Editing a minibinder against a lipocalin-like protein

Our target was a lipocalin-like domain-containing protein from Prevotellaceae.

Target sequence: MFTSCGDDDSKTDDSQSWICGKWDVSVDVTNYENNKVVEHRTDRKGTAKFERNGTLSGFEDFTKWKLTANTLTVSGSKGNVSEKTFNISTDANNQIFTFTEEIETLKTNDSTSANGKIEKKCIKVYVFRKDYTYSSNKQ

Starting binder sequence: MSIKEAKEKLEEAFEEVLQKIVEAGATPYLLQLLSILKMVFVVGLDLIEKNDKEGLKKLRKIAKDFKKEVEEKFPDFKEAPEFLDRADEIFSKV

Folding the sequences together gives this model.
């Protein structure tokens, strides 16, 4: 029964296995003020790598990842990088996944302008797409 | 359709739906919708730029699957399935 301590058996039963590998990262940035879009751009960010041992590289300064259902948690190994948790969306074949972060960059309720209230916010949508290299095997 | 024309049309279509999401307050509910739509938009722009017709065929399938999901989960936000339809049409002409 029990001499197999699971070394070479690919007992990869986890729902996390689809995220392992290399992903091209883009960040779509929307800046808006008082519910009006003032800027929209997409920035290419290179390649991220999610490894089966929980290691992450190529996505900002994060070095670790954990995926539970659709909740992705990323963190740093040096203790000064905060843990962040994202709710991800993905297609049926897990070729693309995305998540959104909203950042408030400035809020002025004080008065100073004719508007009286200026809310400046930034929406970032991170888009991870699985590589790219699948067609290169042909002669 | 030229690569430049296709990109411009996709950008125009997306800006319309993006503005509507922002006007509605960009709630956590609508940010989930935005994550879905941006998947199609961001990847679509890249595939159009590269003239990757096989990739666009796969993305069209994804867009059609997401149209069903969006109609189900965001029934009052008609601009979302409209964007996905316009994207599918644009991709078909590249």
């Amino acid at each position: 029964m029990f001499t197999s301590c699971g070394d070479d058996d690919s007992k990869t039963d986890d729902s996390q296995s689809w995220i392992c590998g290399k992903w091209d990262v883009s960040v779509d940035v929307t800046n808006y003020e008082n519910n009006k879009v003032v800027e929209h751009r997409t920035d290419r960010k290179g390649t991220a790598k999610f490894e089966r041992n929980g290691t992450l590289s190529g996505f900002e300064d994060f070095t670790k990842w954990k995926l539970t259902a659709n909740t992705l948690t990323v963190s740093g190994s040096k203790g000064n990088v905060s843990e962040k948790t994202f709710n991800i969306s993905t297609d049926a074949n897990n070729q693309i996944f995305t998540f959104t972060e909203e950042i408030e960059t400035l809020k002025t309720n004080d008065s100073t302008s004719a508007n009286g209230k200026i809310e400046k916010k930034c929406i970032k949508v991170y888009v991870f797409r699985k590589d790219y290299t699948y067609s290169s095997n042909k002669q | 359709m030229s690569i430049k024309e296709a990109k411009e049309k996709l950008e125009e279509a997306f800006e319309e739906v993006l503005q509507k999401i922002v006007e509605a307050g960009a709630t956590p509910y609508l940010l989930q919708l935005l994550s879905i739509l941006k998947m199609v938009f961001v990847v679509g722009l890249d595939l159009i730029e590269k003239n990757d017709k096989e990739g666009l065929k796969k993305l069209r399938k994804i867009a059609k699957d997401f149209k069903k999901e969006v109609e189900e989960k965001f029934p009052d936000f008609k601009e979302a399935p409209e964007f996905l339809d316009r994207a599918d049409e644009i991709f078909s002409k590249v």

All the structures and outcomes here are model predictions, and none was checked by experiment.

We began with K50N. Following this edit, predicted binding to the target was essentially unaltered. K50, in the binder's second helix, had sat near the target's R44 and R129, positive beside positive. Asparagine removed that likely repulsion but found no partner, and the binder's E15 lost its hydrogen bond to the target's H40. The starting design remained the template, meaning the best so far and the basis for the next edit.

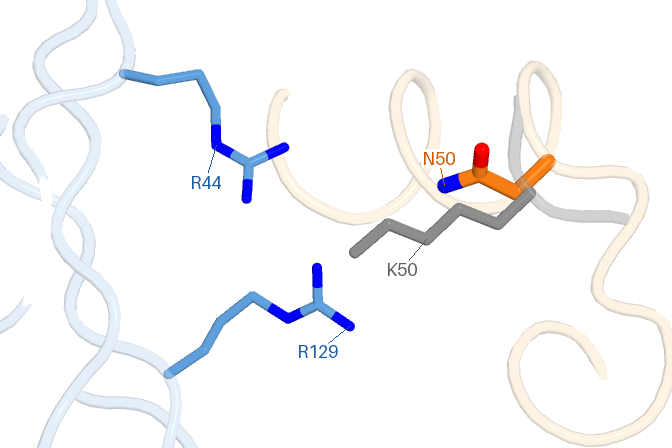
K50N near the target's R44 and R129, with the old side chain gray, the new one orange and target residues blue. These views use one predicted model apiece and draw its polar contacts as dashes; the text counts only contacts that most of the models share.

Next came K61G. For predicted binding, it was very harmful. Neither residue at this third-helix position held a lasting contact with the target, yet the binder shifted, and its F14 and E15 lost the target's H40. Glycine tends to destabilize helices, so the damage may have begun in the binder's own fold.

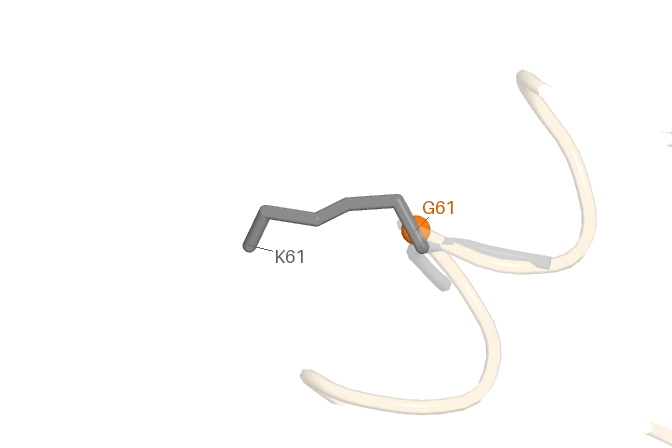
K61G, with no target residue near enough to draw.

Then L18Y. Honestly, this mutant looked like a big step backward in the predictions. L18, in the first helix, had nestled against the target's T30, V37 and H40. Tyrosine traded that for a hydrogen bond to T30, the binder moved, and neighboring first-helix contacts were lost. The ring probably did not fit the space that leucine had filled.

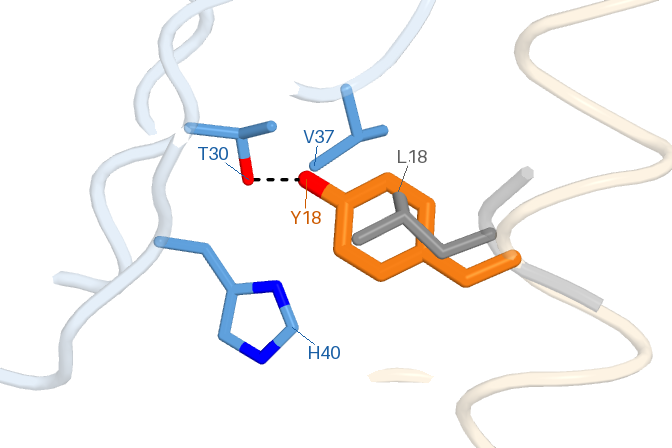
L18Y beside the target's T30, V37 and H40.

Following L47K, predicted binding was sharply reduced. L47, in the second helix, had only grazed the target's R129, and with lysine there the model could not place the binder reliably. Another positive charge near that arginine may have been unwelcome, or the binder may have needed leucine for its own packing.

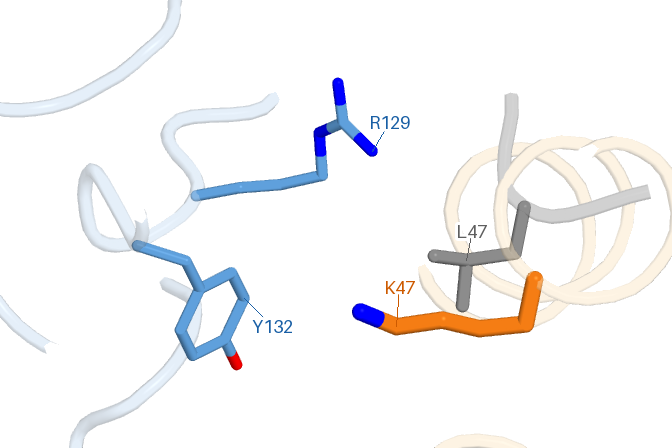
L47K near the target's R129 and Y132.

The next step was E11R+V22I, both in the first helix. For predicted binding, the pair was beneficial. E11 had made no persistent contact, whereas arginine just reached the target's H40. Isoleucine kept valine's contacts with the target's Y32 and N35, though not V37. A longer reach at one position or a little more hydrophobic surface at the other could have helped, but neither edit was tried alone. Both went into the template.

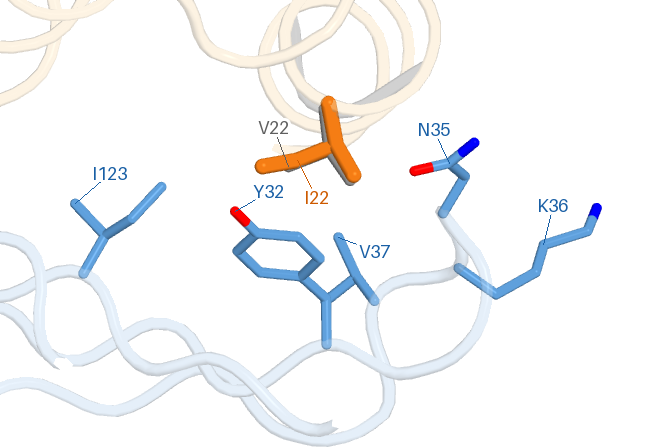
V22I among the target's Y32, N35, K36, V37 and I123.

Now to S35I. The mutant looked like a major setback in the model. S35, in the second helix, had hydrogen-bonded to the target's T100. Isoleucine instead lay against the target's I96, T98, V125 and V127, with the binder in a different pose. Those hydrophobic contacts sound attractive, but a small polar side chain apparently suited the original fit better.

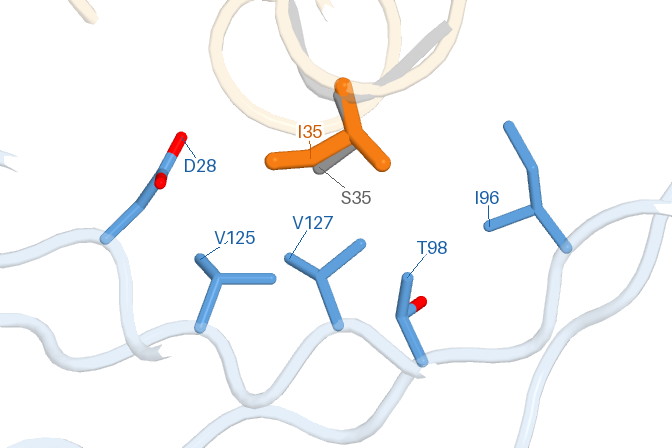
S35I with the target's D28, I96, T98, V125 and V127, the old binder laid onto the new pose.

Following I22W+V43F, predicted binding fell steeply. I22 had rested against the target's Y32 and N35, and V43, in the second helix, against the target's I96 and R129. With two aromatic rings in their place, no dependable binding arrangement emerged. Crowding was a plausible cause, though we could not tell at which site.

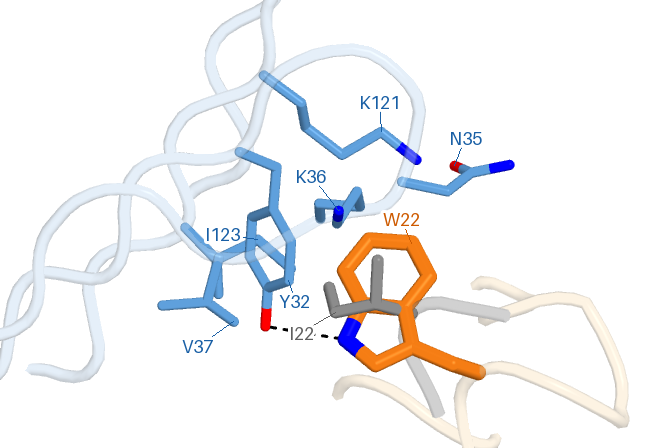
I22W near the target's Y32, N35, V37 and I123.

For predicted binding, L18V+A26V was strongly detrimental. Valine at 18 only brushed the target's T30, giving up leucine's contacts with V37 and H40. Valine at 26, in a binder loop, pressed against the target's E102, which alanine had merely skimmed. The binder shifted, and its F14 and E15 came away from H40. An underfilled site at 18 would explain this, but the loop edit may have contributed.

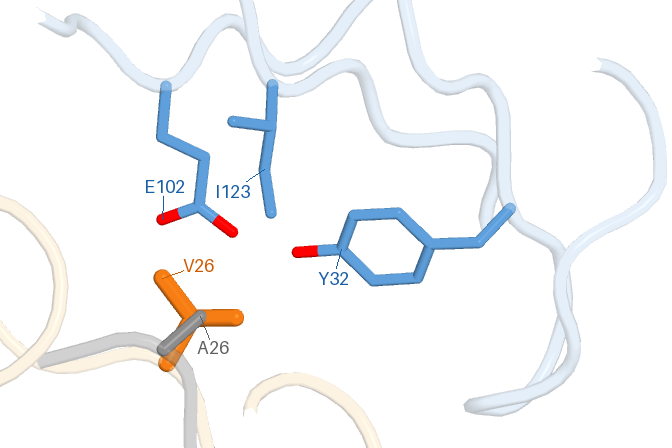
A26V beside the target's Y32, E102 and I123.

Then came L18Q+D46F. Frankly, its predicted binding looked far poorer, and the model settled on no trustworthy pose. Glutamine put a polar group where leucine had covered the target's T30, V37 and H40. Phenylalanine removed the second-helix carboxylate that had formed salt bridges with the target's R44 and R129. Either change could have been enough.

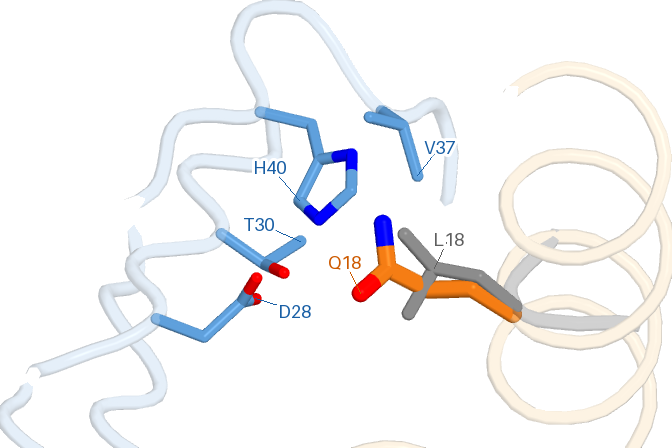
L18Q with the target's D28, T30, V37 and H40, the variant laid onto the earlier design's pose.

Following K38R+F41Y, both in the second helix, predicted binding was greatly reduced. Arginine kept lysine's salt bridge to the target's D28, its hydrogen bond to T30 and its contact with V125, but not its hydrogen bond to the D28 backbone. Tyrosine leaned on the target's H40 as phenylalanine had, while the binder's V42 lost touch with D28. Such modest changes hardly explained so large a drop, though extra bulk was a possibility.

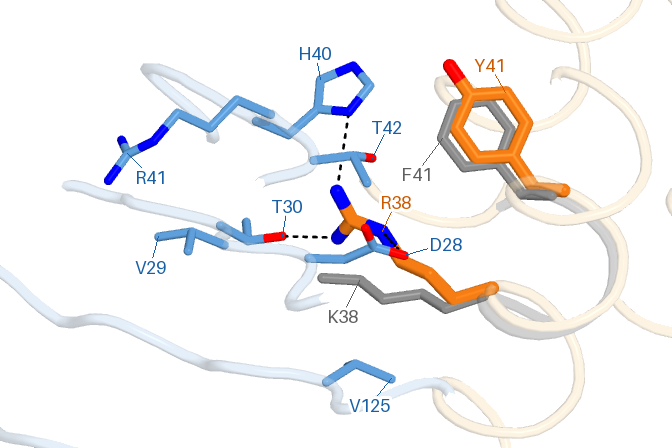
K38R+F41Y near the target's D28, T30, H40, T42 and V125.

For predicted binding, L18T was severely harmful. Threonine gave up leucine's contacts and only glanced off the target's Y32. The binder's F14 and E15 lost the target's H40, and its Q19 lost a hydrogen bond to the target's V37 backbone. Larger, smaller and more polar replacements had now all appeared in poorer designs, suggesting that leucine's shape and hydrophobicity held the first helix in place.

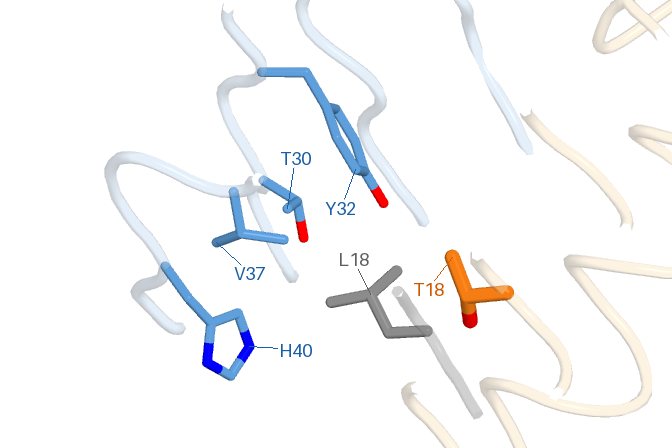
L18T beside the target's T30, Y32, V37 and H40.

Next was Q19M+L34I. This mutant looked like a long stride backward in the predictions, with no reliable placement on the target. Q19, in the first helix, had hydrogen-bonded to the target's backbone at N35 and V37, which methionine's side chain could not reproduce. L34, in the second helix, had touched the target's I123, and isoleucine's earlier branch may have fitted less well. The two effects could not be separated.

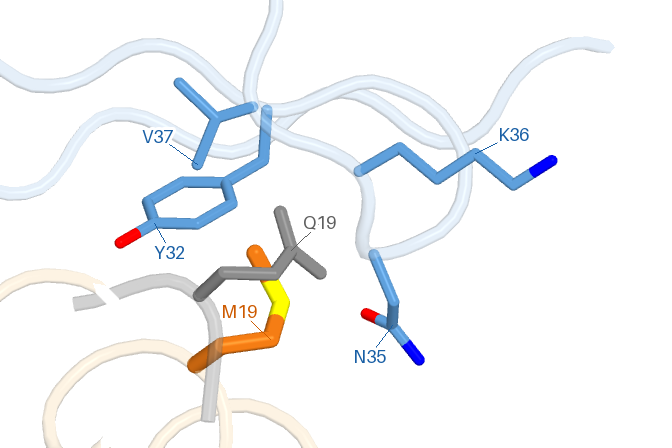
Q19M near the target's Y32, N35, K36 and V37.

Following F41Y on its own, predicted binding was about the same, and the template stayed. Either ring sat against the target's H40, although the binder's L31 lost its side-chain contact with the target's T100. This told us something about K38R+F41Y: since tyrosine alone was tolerated, the trouble probably came from arginine at 38, alone or in combination.

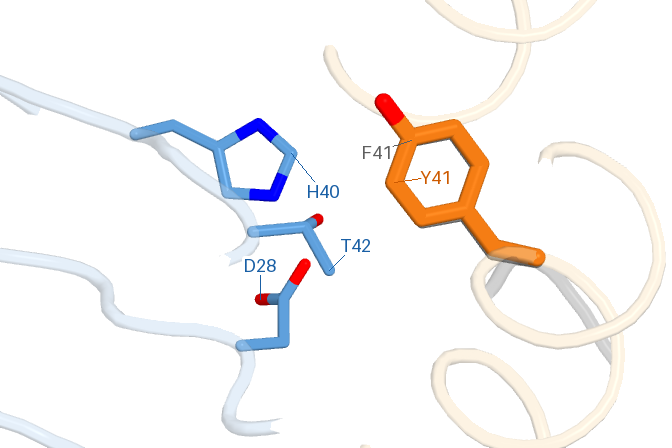
F41Y beside the target's D28, H40 and T42.

For predicted binding, I62V+F66N was harmful. In the third helix, I62 had touched the target's D91, and F66 both T90 and D91. Neither replacement maintained a contact, and the binder's K38 also lost hydrogen bonds to the target's D28 backbone and T30. Shrinking both side chains seemed to withdraw the third helix's support at this edge of the interface.

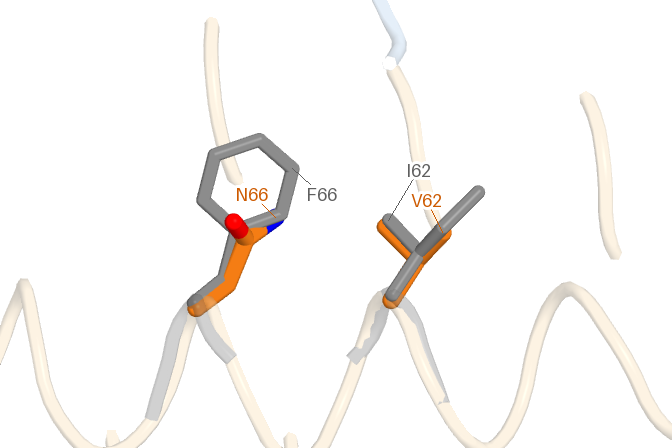
I62V+F66N, the old binder laid onto the new pose, with no target residue near enough to draw.

Then F66N alone. Honestly, it looked like a wash in the model, and it was not kept. Asparagine again gave up the target's T90 and D91, but the binder's M39 picked up T90, perhaps compensating. The ring was therefore apparently dispensable, and the previous loss pointed to I62V or to removing both contacts at once.

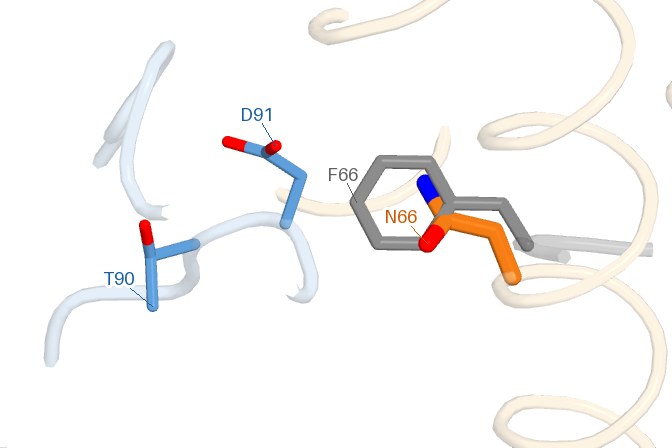
F66N near the target's T90 and D91.

Following I22E, predicted binding was much weaker. Glutamate made a hydrogen bond to the target's Y32 in place of isoleucine's close fit against Y32 and N35. Further along the helix, the binder's F14 and E15 lost the target's H40, and its L18 lost T30. As with L18Y, a new hydrogen bond seemed poor payment for lost hydrophobic contact.

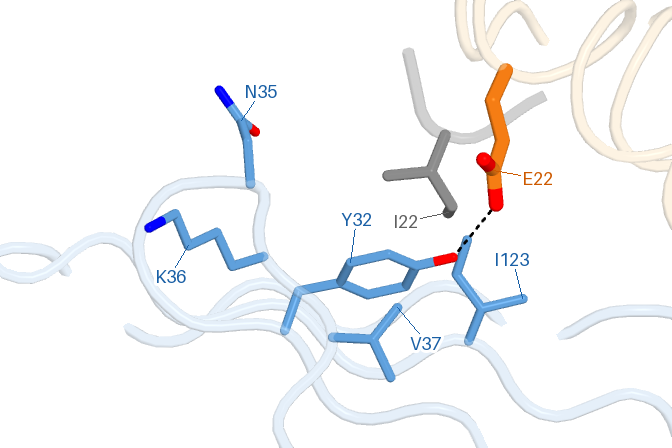
I22E among the target's Y32, N35, K36, V37 and I123.

For predicted binding, R11F+I36V was detrimental. Phenylalanine at 11 skimmed the target's H40, much as arginine had, and valine at 36, in the second helix, stayed at the fringe of the target's S89. The binder's K38 lost its hydrogen bond to the target's D28 backbone, but the contacts offered no clear explanation and singled out neither edit.

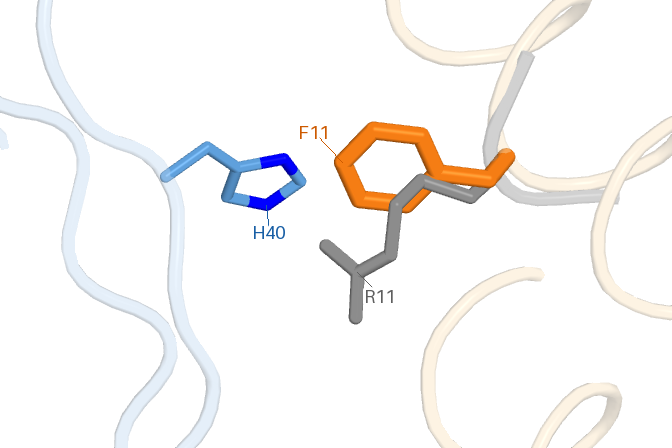
R11F beside the target's H40.

Now to K38A. In the predictions, this mutant looked like an improvement. Alanine surrendered lysine's salt bridge to the target's D28 and its hydrogen bonds to D28 and T30, retaining only the contact with V125. Around it, the binder's L34 gained the target's V125, its S35 gained a backbone hydrogen bond to T98, and its M39 reached T90. Perhaps the small side chain let the second helix settle more comfortably and avoided the cost of stripping water from a charge. That would also fit the poor showing of the design with arginine here. K38A joined the template.

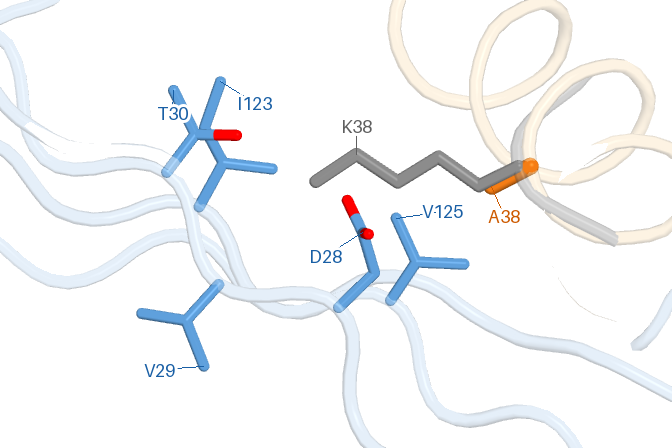
K38A near the target's D28, V29, T30, I123 and V125.

Following E15Y+F41L, predicted binding was more or less unaltered. Tyrosine exchanged glutamate's hydrogen bond and contact with the target's H40 for a contact with V37, while leucine only brushed the target's D28 and H40. The binder's R11 and S35 lost hydrogen bonds to H40 and T100, but its S35 now touched the target's F99, and its A38 touched D28. Gains and losses may have cancelled, and the template was unchanged.

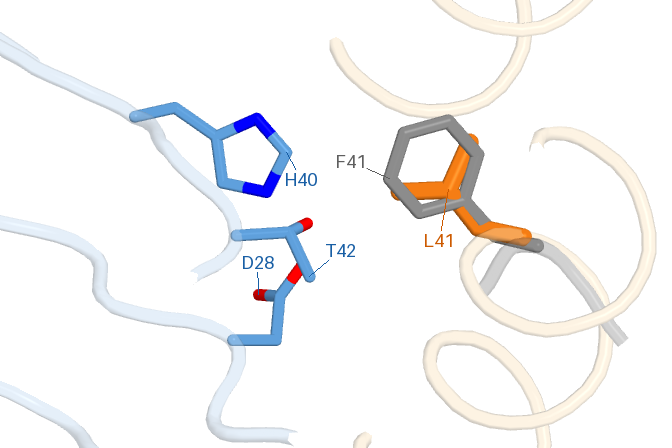
F41L beside the target's D28, H40 and T42.

That left E11R+V22I+K38A as the best design overall, with a confidently modelled interface and predicted binding far better than at the start.

Final binder sequence: MSIKEAKEKLREAFEEVLQKIIEAGATPYLLQLLSILAMVFVVGLDLIEKNDKEGLKKLRKIAKDFKKEVEEKFPDFKEAPEFLDRADEIFSKV

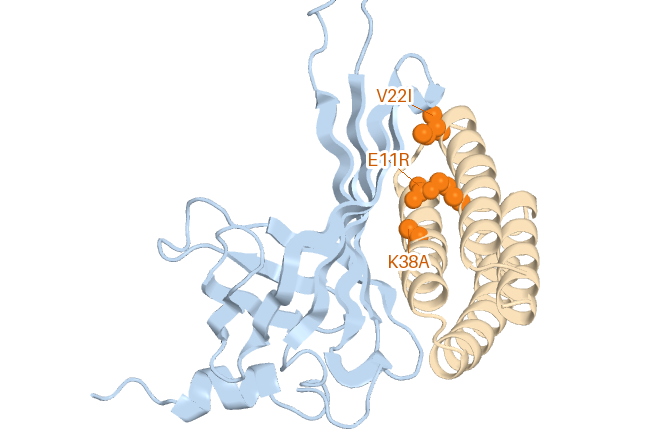
The whole final complex, with the target pale blue, the binder pale orange and the side chains that differ from the start as orange spheres.

So what did this target want? The predictions favored two helices lying closely against its strands. On the binder's first helix, they favored leucine at 18 against the target's T30, V37 and H40, and a medium-sized hydrophobic residue at 22 against Y32 and N35. The binder's Q19 hydrogen-bonded to the target's backbone, while its R11, F14 and E15 gathered around H40, though E15 could be replaced alongside F41 at little predicted cost.

On the second helix, the predictions favored small side chains at the center: serine at 35, bonding to the target's T98 and T100, and alanine at 38, against V125. Around them, the binder's hydrophobic L31, L34, M39, V42 and V43 covered the target's surface, including I96, I123, V125 and V127, and position 41 accepted either phenylalanine or tyrosine. The binder's acidic D46 complemented the target's R44 and R129, and its third-helix I62 seemed worth keeping against D91, although neither was changed alone.

The predictions argued against replacing the binder's L18, and against glutamate at 22, extra bulk at 35 or 38, lysine at 47 and glycine at 61 in the third helix. Above all, they favored a close fit over additional polar contacts, since new hydrogen bonds did not rescue a disturbed interface and even a salt bridge was worth giving up.